Supplementary note: side-chain chemistry of a minibinder on a Corynebacterium ribosomal protein S18-alanine N-acetyltransferase

The surface considered here sets a binder two chemical problems at once. Part of it is acidic, with glutamates on a helix and on neighbouring strands that call for positive charge. Between and beside them lie exposed aromatic rings, two tryptophans, a phenylalanine and tyrosines, which offer broad apolar faces but also polar edges. An arginine adds positive charge at one border. A binder must therefore place charge and greasy surface side by side without confusing the two.

The target is ribosomal protein S18-alanine N-acetyltransferase from Corynebacterium, possibly one domain of it; enzymes of this family acetylate the N-terminal alanine of ribosomal protein S18. Structures and outcomes alike were computed: each result is a predicted shift in binding, and nothing was measured.

Target sequence: MSSSSVPSAAPSPATLRPLTAADVTRLEELEAQLFPGDSPWSAAAFAEELRSPWTYYVGAERDGALIGYAGLGYGFGEAEVHTIGVDPAYQGRGIGELLLSDILAEADRRQSTVFLEVRVDNDPAIGLYKKHGFVQLGVRKNYYQPSGADALTMRRDAVFDREKNGGKKGTLC
Starting minibinder, 64 residues: EEGLERFSRPDRIAIRQIIRLARFLRRSENSEEEREEAEEQIAYARRRMTDPAAFDFALRVVAQ

Predicted complex (target, then binder):
Amino acid sequence: MSSSSVPSAAPSPATLRPLTAADVTRLEELEAQLFPGDSPWSAAAFAEELRSPWTYYVGAERDGALIGYAGLGYGFGEAEVHTIGVDPAYQGRGIGELLLSDILAEADRRQSTVFLEVRVDNDPAIGLYKKHGFVQLGVRKNYYQPSGADALTMRRDAVFDREKNGGKKGTLC
Amino acid sequence: EEGLERFSRPDRIAIRQIIRLARFLRRSENSEEEREEAEEQIAYARRRMTDPAAFDFALRVVAQ
């Protein structure tokens, strides 16, 4: 071997790993920073999510610290993004896309249509969701309280339906 | 559906889950195994709800 080291691309901004009960306090801290005034999830709520056999949760870790997370609930051909967040100090580095791609791969393995809700003023998240195949379904007025912000509801078709099979899916919504 | 915004984010997810699962259970093509799993998921979602009105809200939506 004549050469063995060529750093040619920026390193991954984080390593993905499963979440465990040991993470719930840190998850609560991140939720409080990201969703103030919109019922940030408690450590107890995260603990229940991690125990569920019908959810899939992933964390993003850097230098031994949890800096992002995403959660997906699923069943019977449908799935929903329960929460997704990135530590504000680490935003803008592709970590959100890494997390989103991971839970969408899980949804695809389960042949599921994916739904989510997002604040209408969160243009970066909306842009990211559209890039990954989400389309707008509608708007829920004054959905977030106490702010009064509207929610955009979005859907991403299951892999099979994205190939224009003609059939309609997602009847449970 | 209208009124969903008064619940916490985790309770809103649980409400939507119960609505979807209850509608799934009304379809006649489900296997016994599918029905049992759906009922188990509903029970789990209900158990983690924090607002006592959340389950009744979900049932009211399904009844419409």

In the starting model, the binder's N-terminal loop and two helices faced the target. In the loop, Glu1 paired with the target's Arg140, while Leu4 and Glu5 lay against its Tyr143. On helix 1, Arg9 formed a salt bridge with Glu31 and rested on Trp41, Pro10 and Ile13 also met Trp41, and Arg12, Arg16 and Arg20 paired with target acids. Further along, Leu21 and Phe24 covered Phe76. Helix 2 contributed Glu34, Glu37 and Ala38 near Phe76, Glu40, Gln41 and Tyr44 at Trp54, and Arg48 beside Glu48 and Glu49. This design was the first current lead.

The first candidate carried L4F, E5I and P10I, and it came out level with the current lead in the prediction, which was therefore kept. Phe4 and Ile5, both in the loop, still lay against the target's Tyr143, and Ile5 also reached Asn142. At the start of helix 1, Ile10 kept the contact with Trp41 that Pro10 had made. Arg12 lost its hydrogen bond to Tyr143. The likely reason for so little change is that apolar side chains remained against the same aromatic rings.

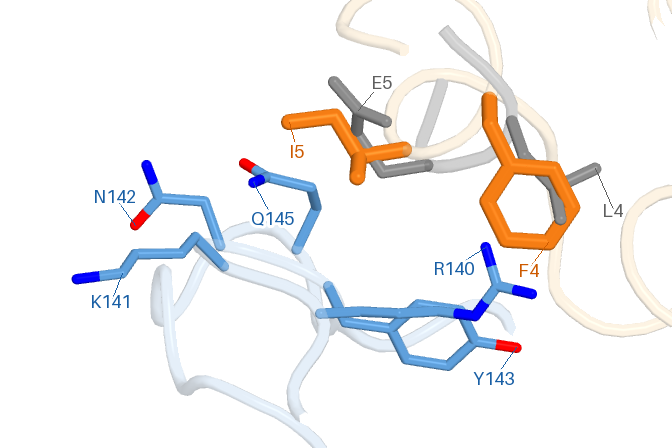
Close-up of L4F and E5I beside target residues Arg140, Asn142 and Tyr143, with the old side chains gray, the new ones orange and the target's residues blue. These views use one predicted model apiece and draw its polar contacts as dashes; the text follows the consensus of the predictions, so the two can differ.

The next candidate combined R9L, P10G and F24L, all on helix 1. It came out far behind in the prediction, and the lead stayed in place. Arg9 had bridged to the target's Glu31, hydrogen-bonded to Thr83 and covered Phe35 and Trp41; Leu9 touched only Tyr143. Gly10 retained just a marginal contact with Trp41, whereas Leu24 still covered Phe76. A plausible reason is that leucine has no charge to offer Glu31, although the three edits were not separated.

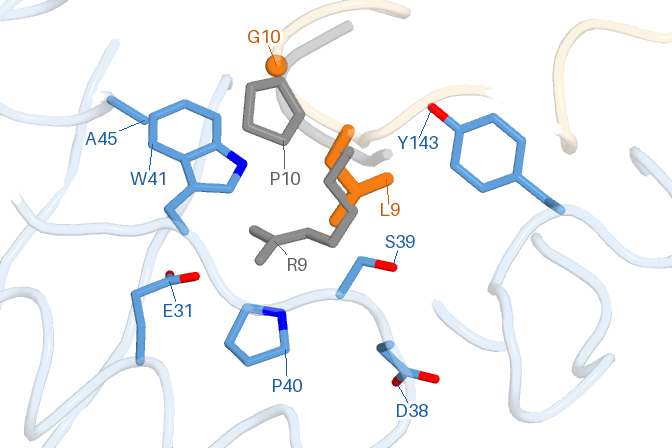
Close-up of R9L and P10G beside target residues Glu31, Trp41 and Tyr143.

E5V in the loop was then joined by Q41W and Y44I on helix 2. This candidate, too, was far behind in the prediction and was dropped. In the lead, Glu5 met the target's Tyr143 and Gln145, Gln41 lay on Trp54, and Tyr44 touched Ser52 and Trp54 while hydrogen-bonding to the backbone of Glu48. The model gave no dependable placement for any of the three replacements, so contacts cannot explain the loss.

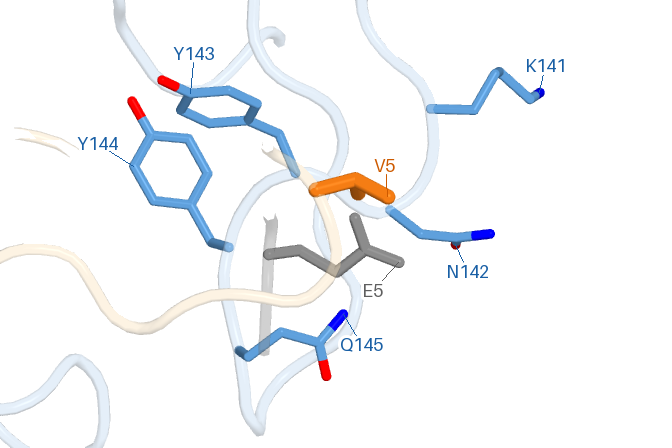
Close-up of E5V beside target residues Asn142, Tyr143 and Gln145.

A candidate with E1L, R12A and R20F came out behind in the prediction, and the lead was unchanged. Leu1, in the loop, gave up the salt bridge with the target's Arg140. On helix 1, Ala12 still touched Tyr143 but lost the pairing with Asp38, and Phe20 exchanged salt bridges with Glu78 and Glu80 for contact with Phe76 and Glu78. The likely cost was the removal of positive charge facing acidic residues, though the share of each edit is unknown.

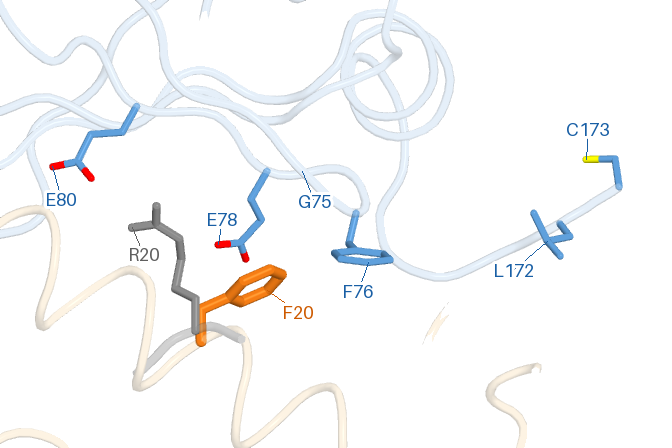
Close-up of R20F beside target residues Phe76, Glu78 and Glu80.

P10T, R20K and F24I, again all on helix 1, followed. In the prediction this candidate neither gained nor lost noticeably, and the lead was retained. Thr10 hydrogen-bonded to the target's Trp41, where Pro10 had only rested on it. Lys20 stayed against Glu78 and bonded to the backbone of Gly75, without the salt bridges of Arg20. Ile24 kept its place on Phe76. The near-tie may reflect conserved character, since lysine is still positive and isoleucine still apolar.

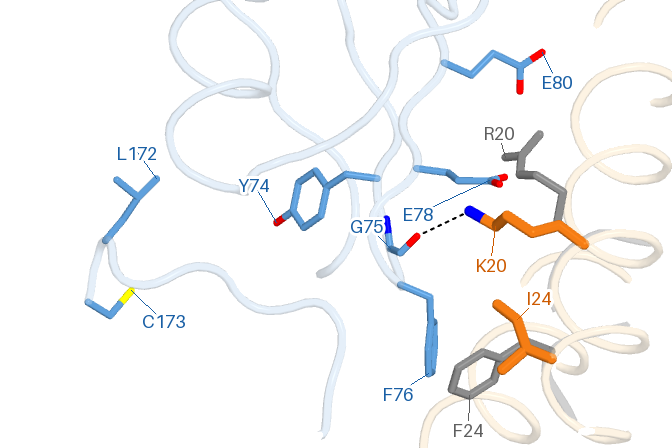
Close-up of R20K and F24I beside target residues Gly75, Phe76, Glu78 and Glu80.

E5F, R9F and R27Y made up the next candidate, which fell far behind in the prediction and was not carried forward. Phe5, in the loop, covered the target's Asn142, Tyr143 and Gln145, slightly more than Glu5 had. Phe9, on helix 1, kept Trp41 but lost Glu31, Asp38 and Thr83. Position 27, in the loop between the helices, had no steady target contact before or after. An uncharged ring at position 9 cannot answer Glu31, which may explain much of the drop.

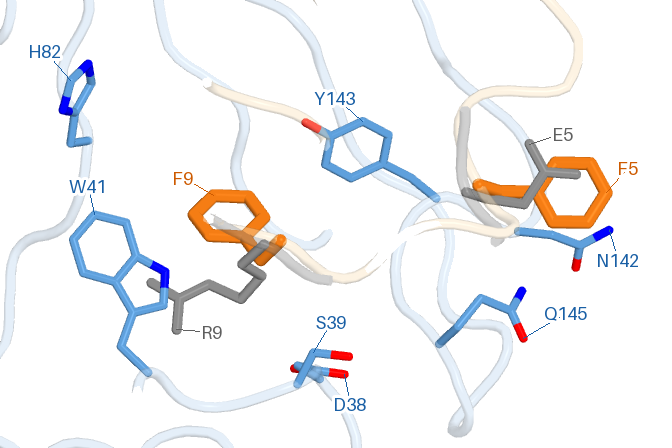
Close-up of E5F and R9F beside target residues Asp38, Trp41, Tyr143 and Gln145.

With E5N, F24W and E34R, the following candidate came out about even in the prediction, so the lead remained the reference. Asn5 hydrogen-bonded to the backbone of the target's Asn142 and still touched Tyr143. Trp24 on helix 1 and Arg34 on helix 2 both remained against Phe76, while Arg20 lost its salt bridge with Glu80. A larger aromatic ring on Phe76 is a like-for-like change in polarity, which fits the small effect.

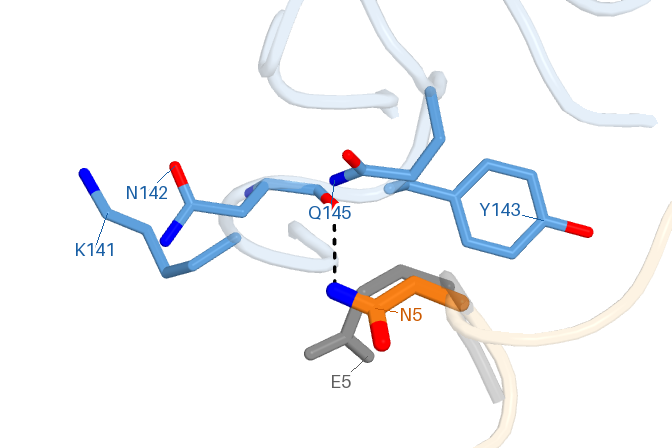
Close-up of E5N beside target residues Asn142, Tyr143 and Gln145.

Another candidate brought together R9H and P10V on helix 1 and E37Y on helix 2. The prediction put it far behind, and the lead did not change. The edits replaced the arginine that bridged to the target's Glu31, the proline against Trp41, and a glutamate that hydrogen-bonded to Trp54 and touched Phe76. None of the new side chains was placed reliably, so the contacts leave the result unexplained.

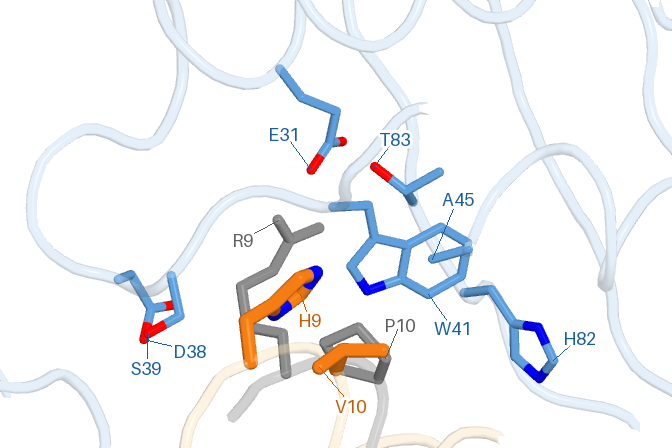
Close-up of R9H and P10V beside target residues Glu31, Trp41 and Thr83.

Two edits, E5N and R9K, came next, and the candidate was on a par with the lead in the prediction; the lead was kept. Asn5 again bonded to the backbone of the target's Asn142 and touched Tyr143. Lys9 was modelled only against Trp41, without the salt bridge to Glu31 or the hydrogen bond to Thr83 that Arg9 had made. Retained positive charge in an acidic neighbourhood may be why so many lost contacts cost so little.

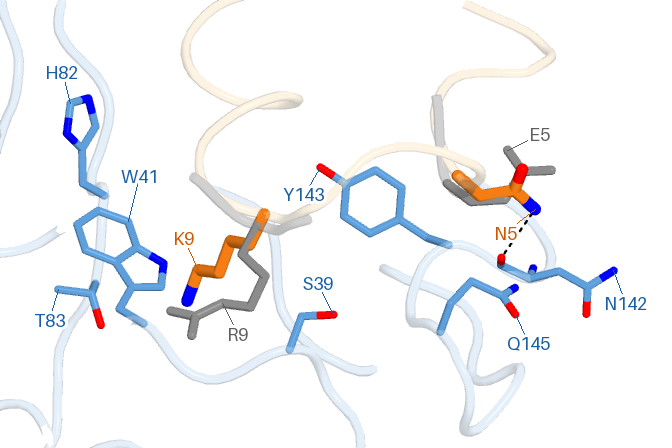
Close-up of E5N and R9K beside target residues Trp41, Thr83, Asn142 and Tyr143.

R16M on helix 1 was paired with Y44S on helix 2. Again the prediction showed no real difference, and the lead stood. Met16 gave up salt bridges with the target's Glu80 and Glu117 and lay against Arg140 instead. Ser44 kept only Trp54, losing Ser52 and the hydrogen bond to the backbone of Glu48. These losses would suggest a penalty, and the contacts do not explain why none appeared.

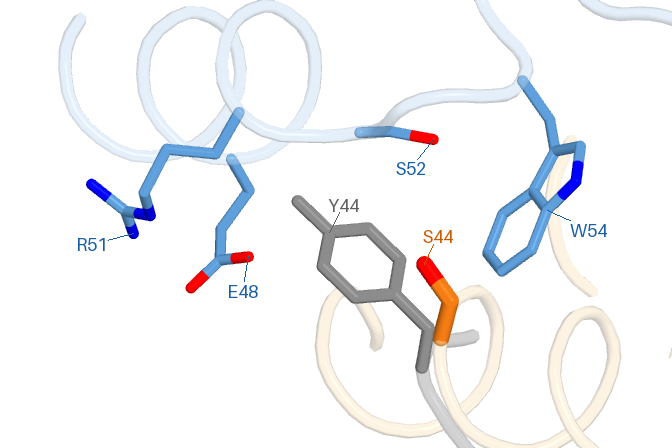
Close-up of Y44S beside target residues Glu48, Ser52 and Trp54.

The candidate with E5M, R12L and R20G came out behind in the prediction and was set aside. Met5 made a hydrogen bond through its own backbone to the target's Gln145. Leu12 still touched Tyr143 but lost the salt bridge with Asp38, and Gly20 had no steady contact where Arg20 had met Glu78 and Glu80. The loss of two positive charges opposite acids is the likeliest reason, with Met5 a possible contributor.

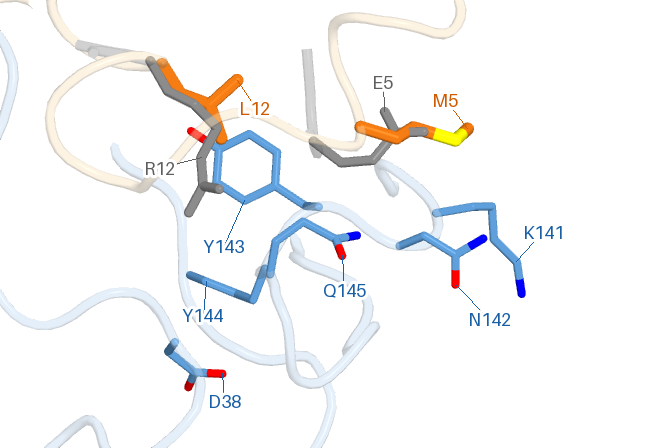
Close-up of E5M and R12L beside target residues Asp38, Tyr143 and Gln145.

E5N returned, now with Q17L on helix 1 and E37N on helix 2, and this combination was behind in the prediction, leaving the lead as it was. Asn5 made the same bond to the backbone of the target's Asn142. Residue 17 had no steady contact in either form. Asn37 still touched Phe76 but no longer hydrogen-bonded to Trp54. The shorter side chain at 37 may have cost that bond, although Q17L cannot be excluded as a cause.

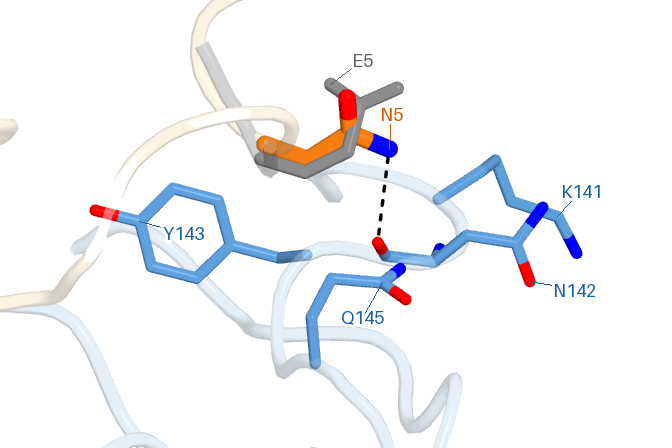
Close-up of E5N beside target residues Asn142, Tyr143 and Gln145.

P10Y on helix 1 and Y44F on helix 2 formed the next candidate. It came out ahead in the prediction and became the current lead, with both edits carried forward. Tyr10 kept the target's Trp41 and added Ala45 and Glu49. Phe44 held on to Ser52 and Trp54 while losing the hydrogen bond to the backbone of Glu48. The wider reach of a large aromatic side chain at position 10 may have helped, but the two edits were not tested apart.

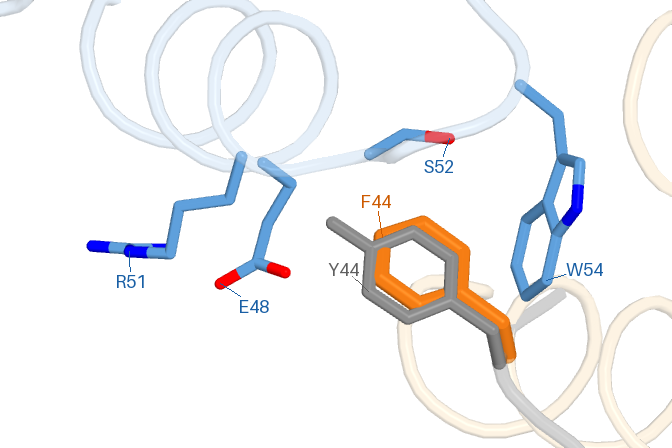
Close-up of Y44F beside target residues Glu48, Ser52 and Trp54.

On this new lead, S8Q, F24S and E37L were made together. The candidate came out behind in the prediction, and the lead was retained. Gln8, in the loop, gained a fuller contact with the target's Ser39. Ser24 hardly met Phe76, which Phe24 had covered, and Leu37 kept Phe76 but lost the hydrogen bond to Trp54. A small polar serine is a poor match for an aromatic ring, which may account for part of the loss.

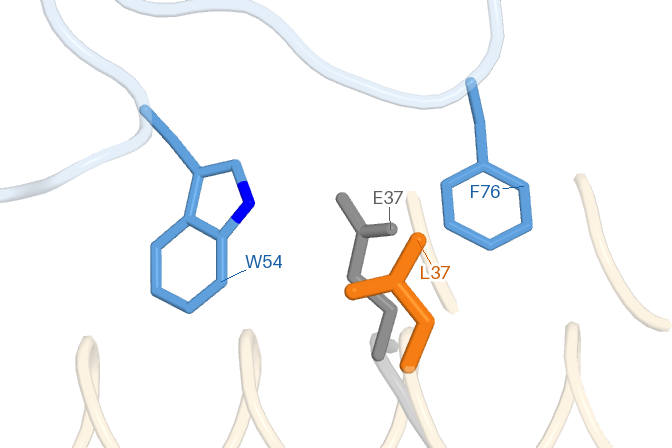
Close-up of E37L beside target residues Trp54 and Phe76.

Three helix 1 edits, R12K, R16K and Q17H, followed. The prediction placed this candidate ahead, and all three passed into the current lead. Lys12 preserved the hydrogen bond to the backbone of the target's Tyr143, and Lys16 preserved the salt bridges with Glu80 and Glu117. His17 gained a slight contact with Tyr74. Arg9 also recovered its hydrogen bond to Thr83. Keeping the positive charges explains why little was lost; the source of the gain is less clear.

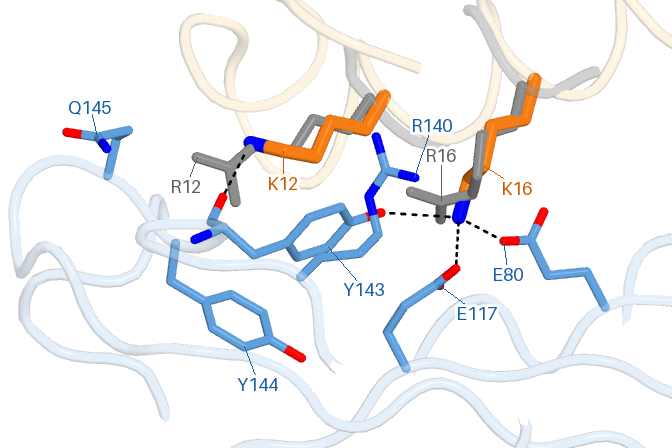
Close-up of R12K and R16K beside target residues Glu80, Glu117 and Tyr143.

The next candidate held E1M in the loop, A14L on helix 1 and R48A on helix 2. It too moved ahead in the prediction and became the current lead with all three edits. Met1, like Glu1 in the preceding lead, met the target's Arg140 only marginally, and residue 14 had no steady contact in either form. Ala48 still touched Glu48 but gave up the salt bridge with Glu49, while Tyr10 gained a hydrogen bond to Glu49. The contacts do not settle which edit helped.

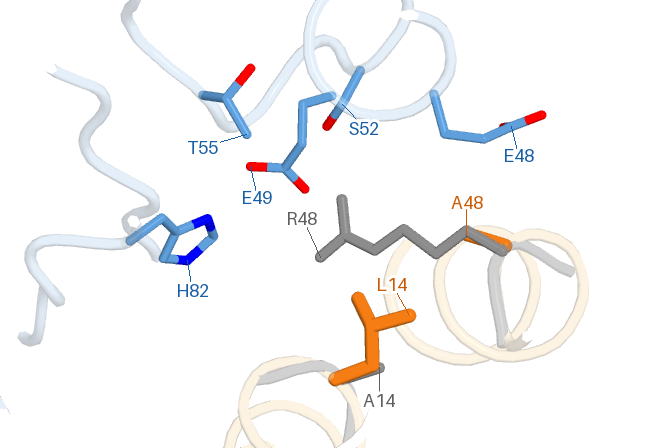
Close-up of A14L and R48A beside target residues Glu48, Glu49 and His82.

E5D, R9F and E37L were then combined, and the candidate dropped far behind in the prediction; the lead was untouched. Asp5 lay against the target's Asn142. Phe9 covered Trp41 and Tyr143 but gave up Glu31, Ser39 and Thr83, and Leu37 again lacked the hydrogen bond to Trp54. The loss of positive charge at position 9 is a likely contributor, though not an isolated one.

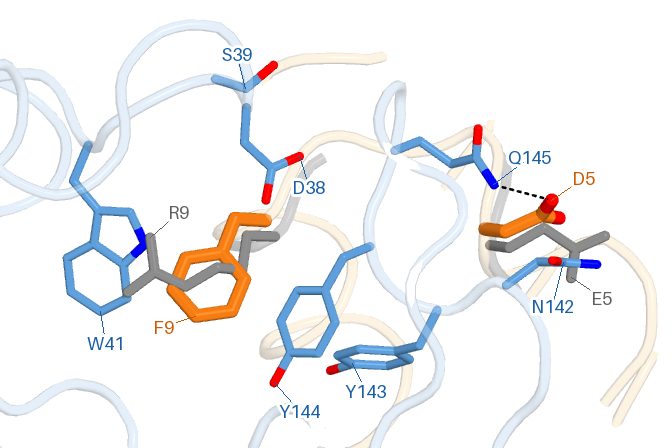
Close-up of E5D and R9F beside target residues Ser39, Trp41, Asn142 and Tyr143.

A candidate with M1E, F24L and Q41K came out behind in the prediction, so the lead was kept. Glu1 regained a salt bridge with the target's Arg140. Leu24 still covered Phe76, and Lys41 kept Trp54 while adding a hydrogen bond to the backbone of Tyr74. Elsewhere, Arg20 lost its salt bridge with Glu80 and Glu37 its hydrogen bond to Trp54. Those two losses may have outweighed the new polar contacts.

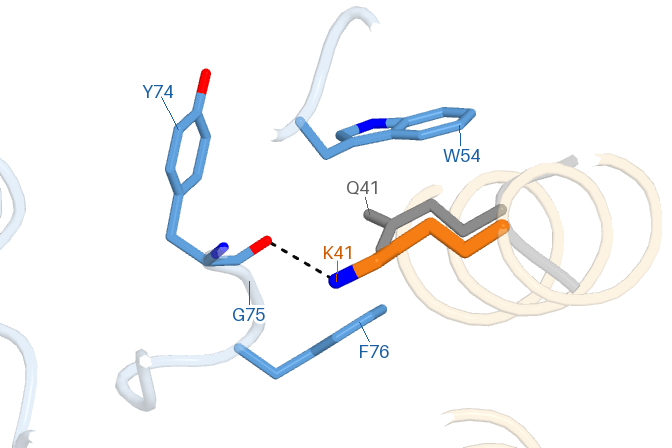
Close-up of Q41K beside target residues Trp54, Tyr74 and Phe76.

The overall best design was thus the lead carrying E1M, P10Y, R12K, A14L, R16K, Q17H, Y44F and R48A, which came out far ahead of the starting minibinder in the prediction.

Final minibinder: MEGLERFSRYDKILIKHIIRLARFLRRSENSEEEREEAEEQIAFARRAMTDPAAFDFALRVVAQ

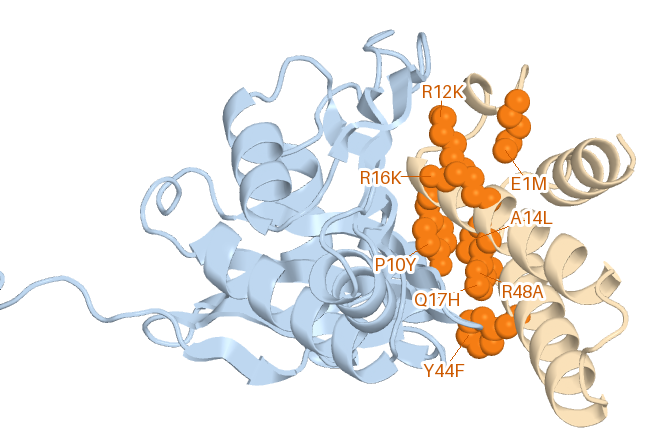
The whole final complex, with the target pale blue, the binder pale orange and the side chains that differ from the start shown as orange spheres.

Taken together, the predictions favor a binder that puts positive charge on helix 1 and apolar or aromatic surface at the target's exposed rings. Position 9 gives the most consistent signal. Arginine there serves Glu31, Trp41 and Thr83 together; lysine was tolerated, whereas leucine, phenylalanine and histidine all appeared in candidates that fell far behind. Positions 12 and 20 also favor a long, positive side chain: lysine held up at both, while uncharged replacements sat in weaker combinations. At position 16, lysine was part of an advance, but methionine came out level, so the need for charge there is less certain.

Position 10, facing Trp41 and Glu49, favors tyrosine, with isoleucine and threonine acceptable; glycine and valine occurred only in poor combinations. Position 24 wants a sizeable apolar side chain against Phe76. Isoleucine and tryptophan were tolerated, serine is best avoided, and leucine remains doubtful because it came only with other edits in losing candidates. At position 44, phenylalanine suits Trp54, serine was tolerated, and isoleucine is doubtful.

On helix 2, Glu37 is best left alone, since asparagine, leucine and tyrosine all came in candidates that lost ground. Gln41 deserves similar caution. Position 5 gives no clear rule, as asparagine appeared in both level and losing candidates. Salt bridges at the rim, from Glu1 to Arg140 and from Arg48 to Glu49, seem dispensable in the predictions. Because almost every edit was tested in company, these preferences are best treated as hypotheses for single changes, and whether any of these designs binds remains unknown.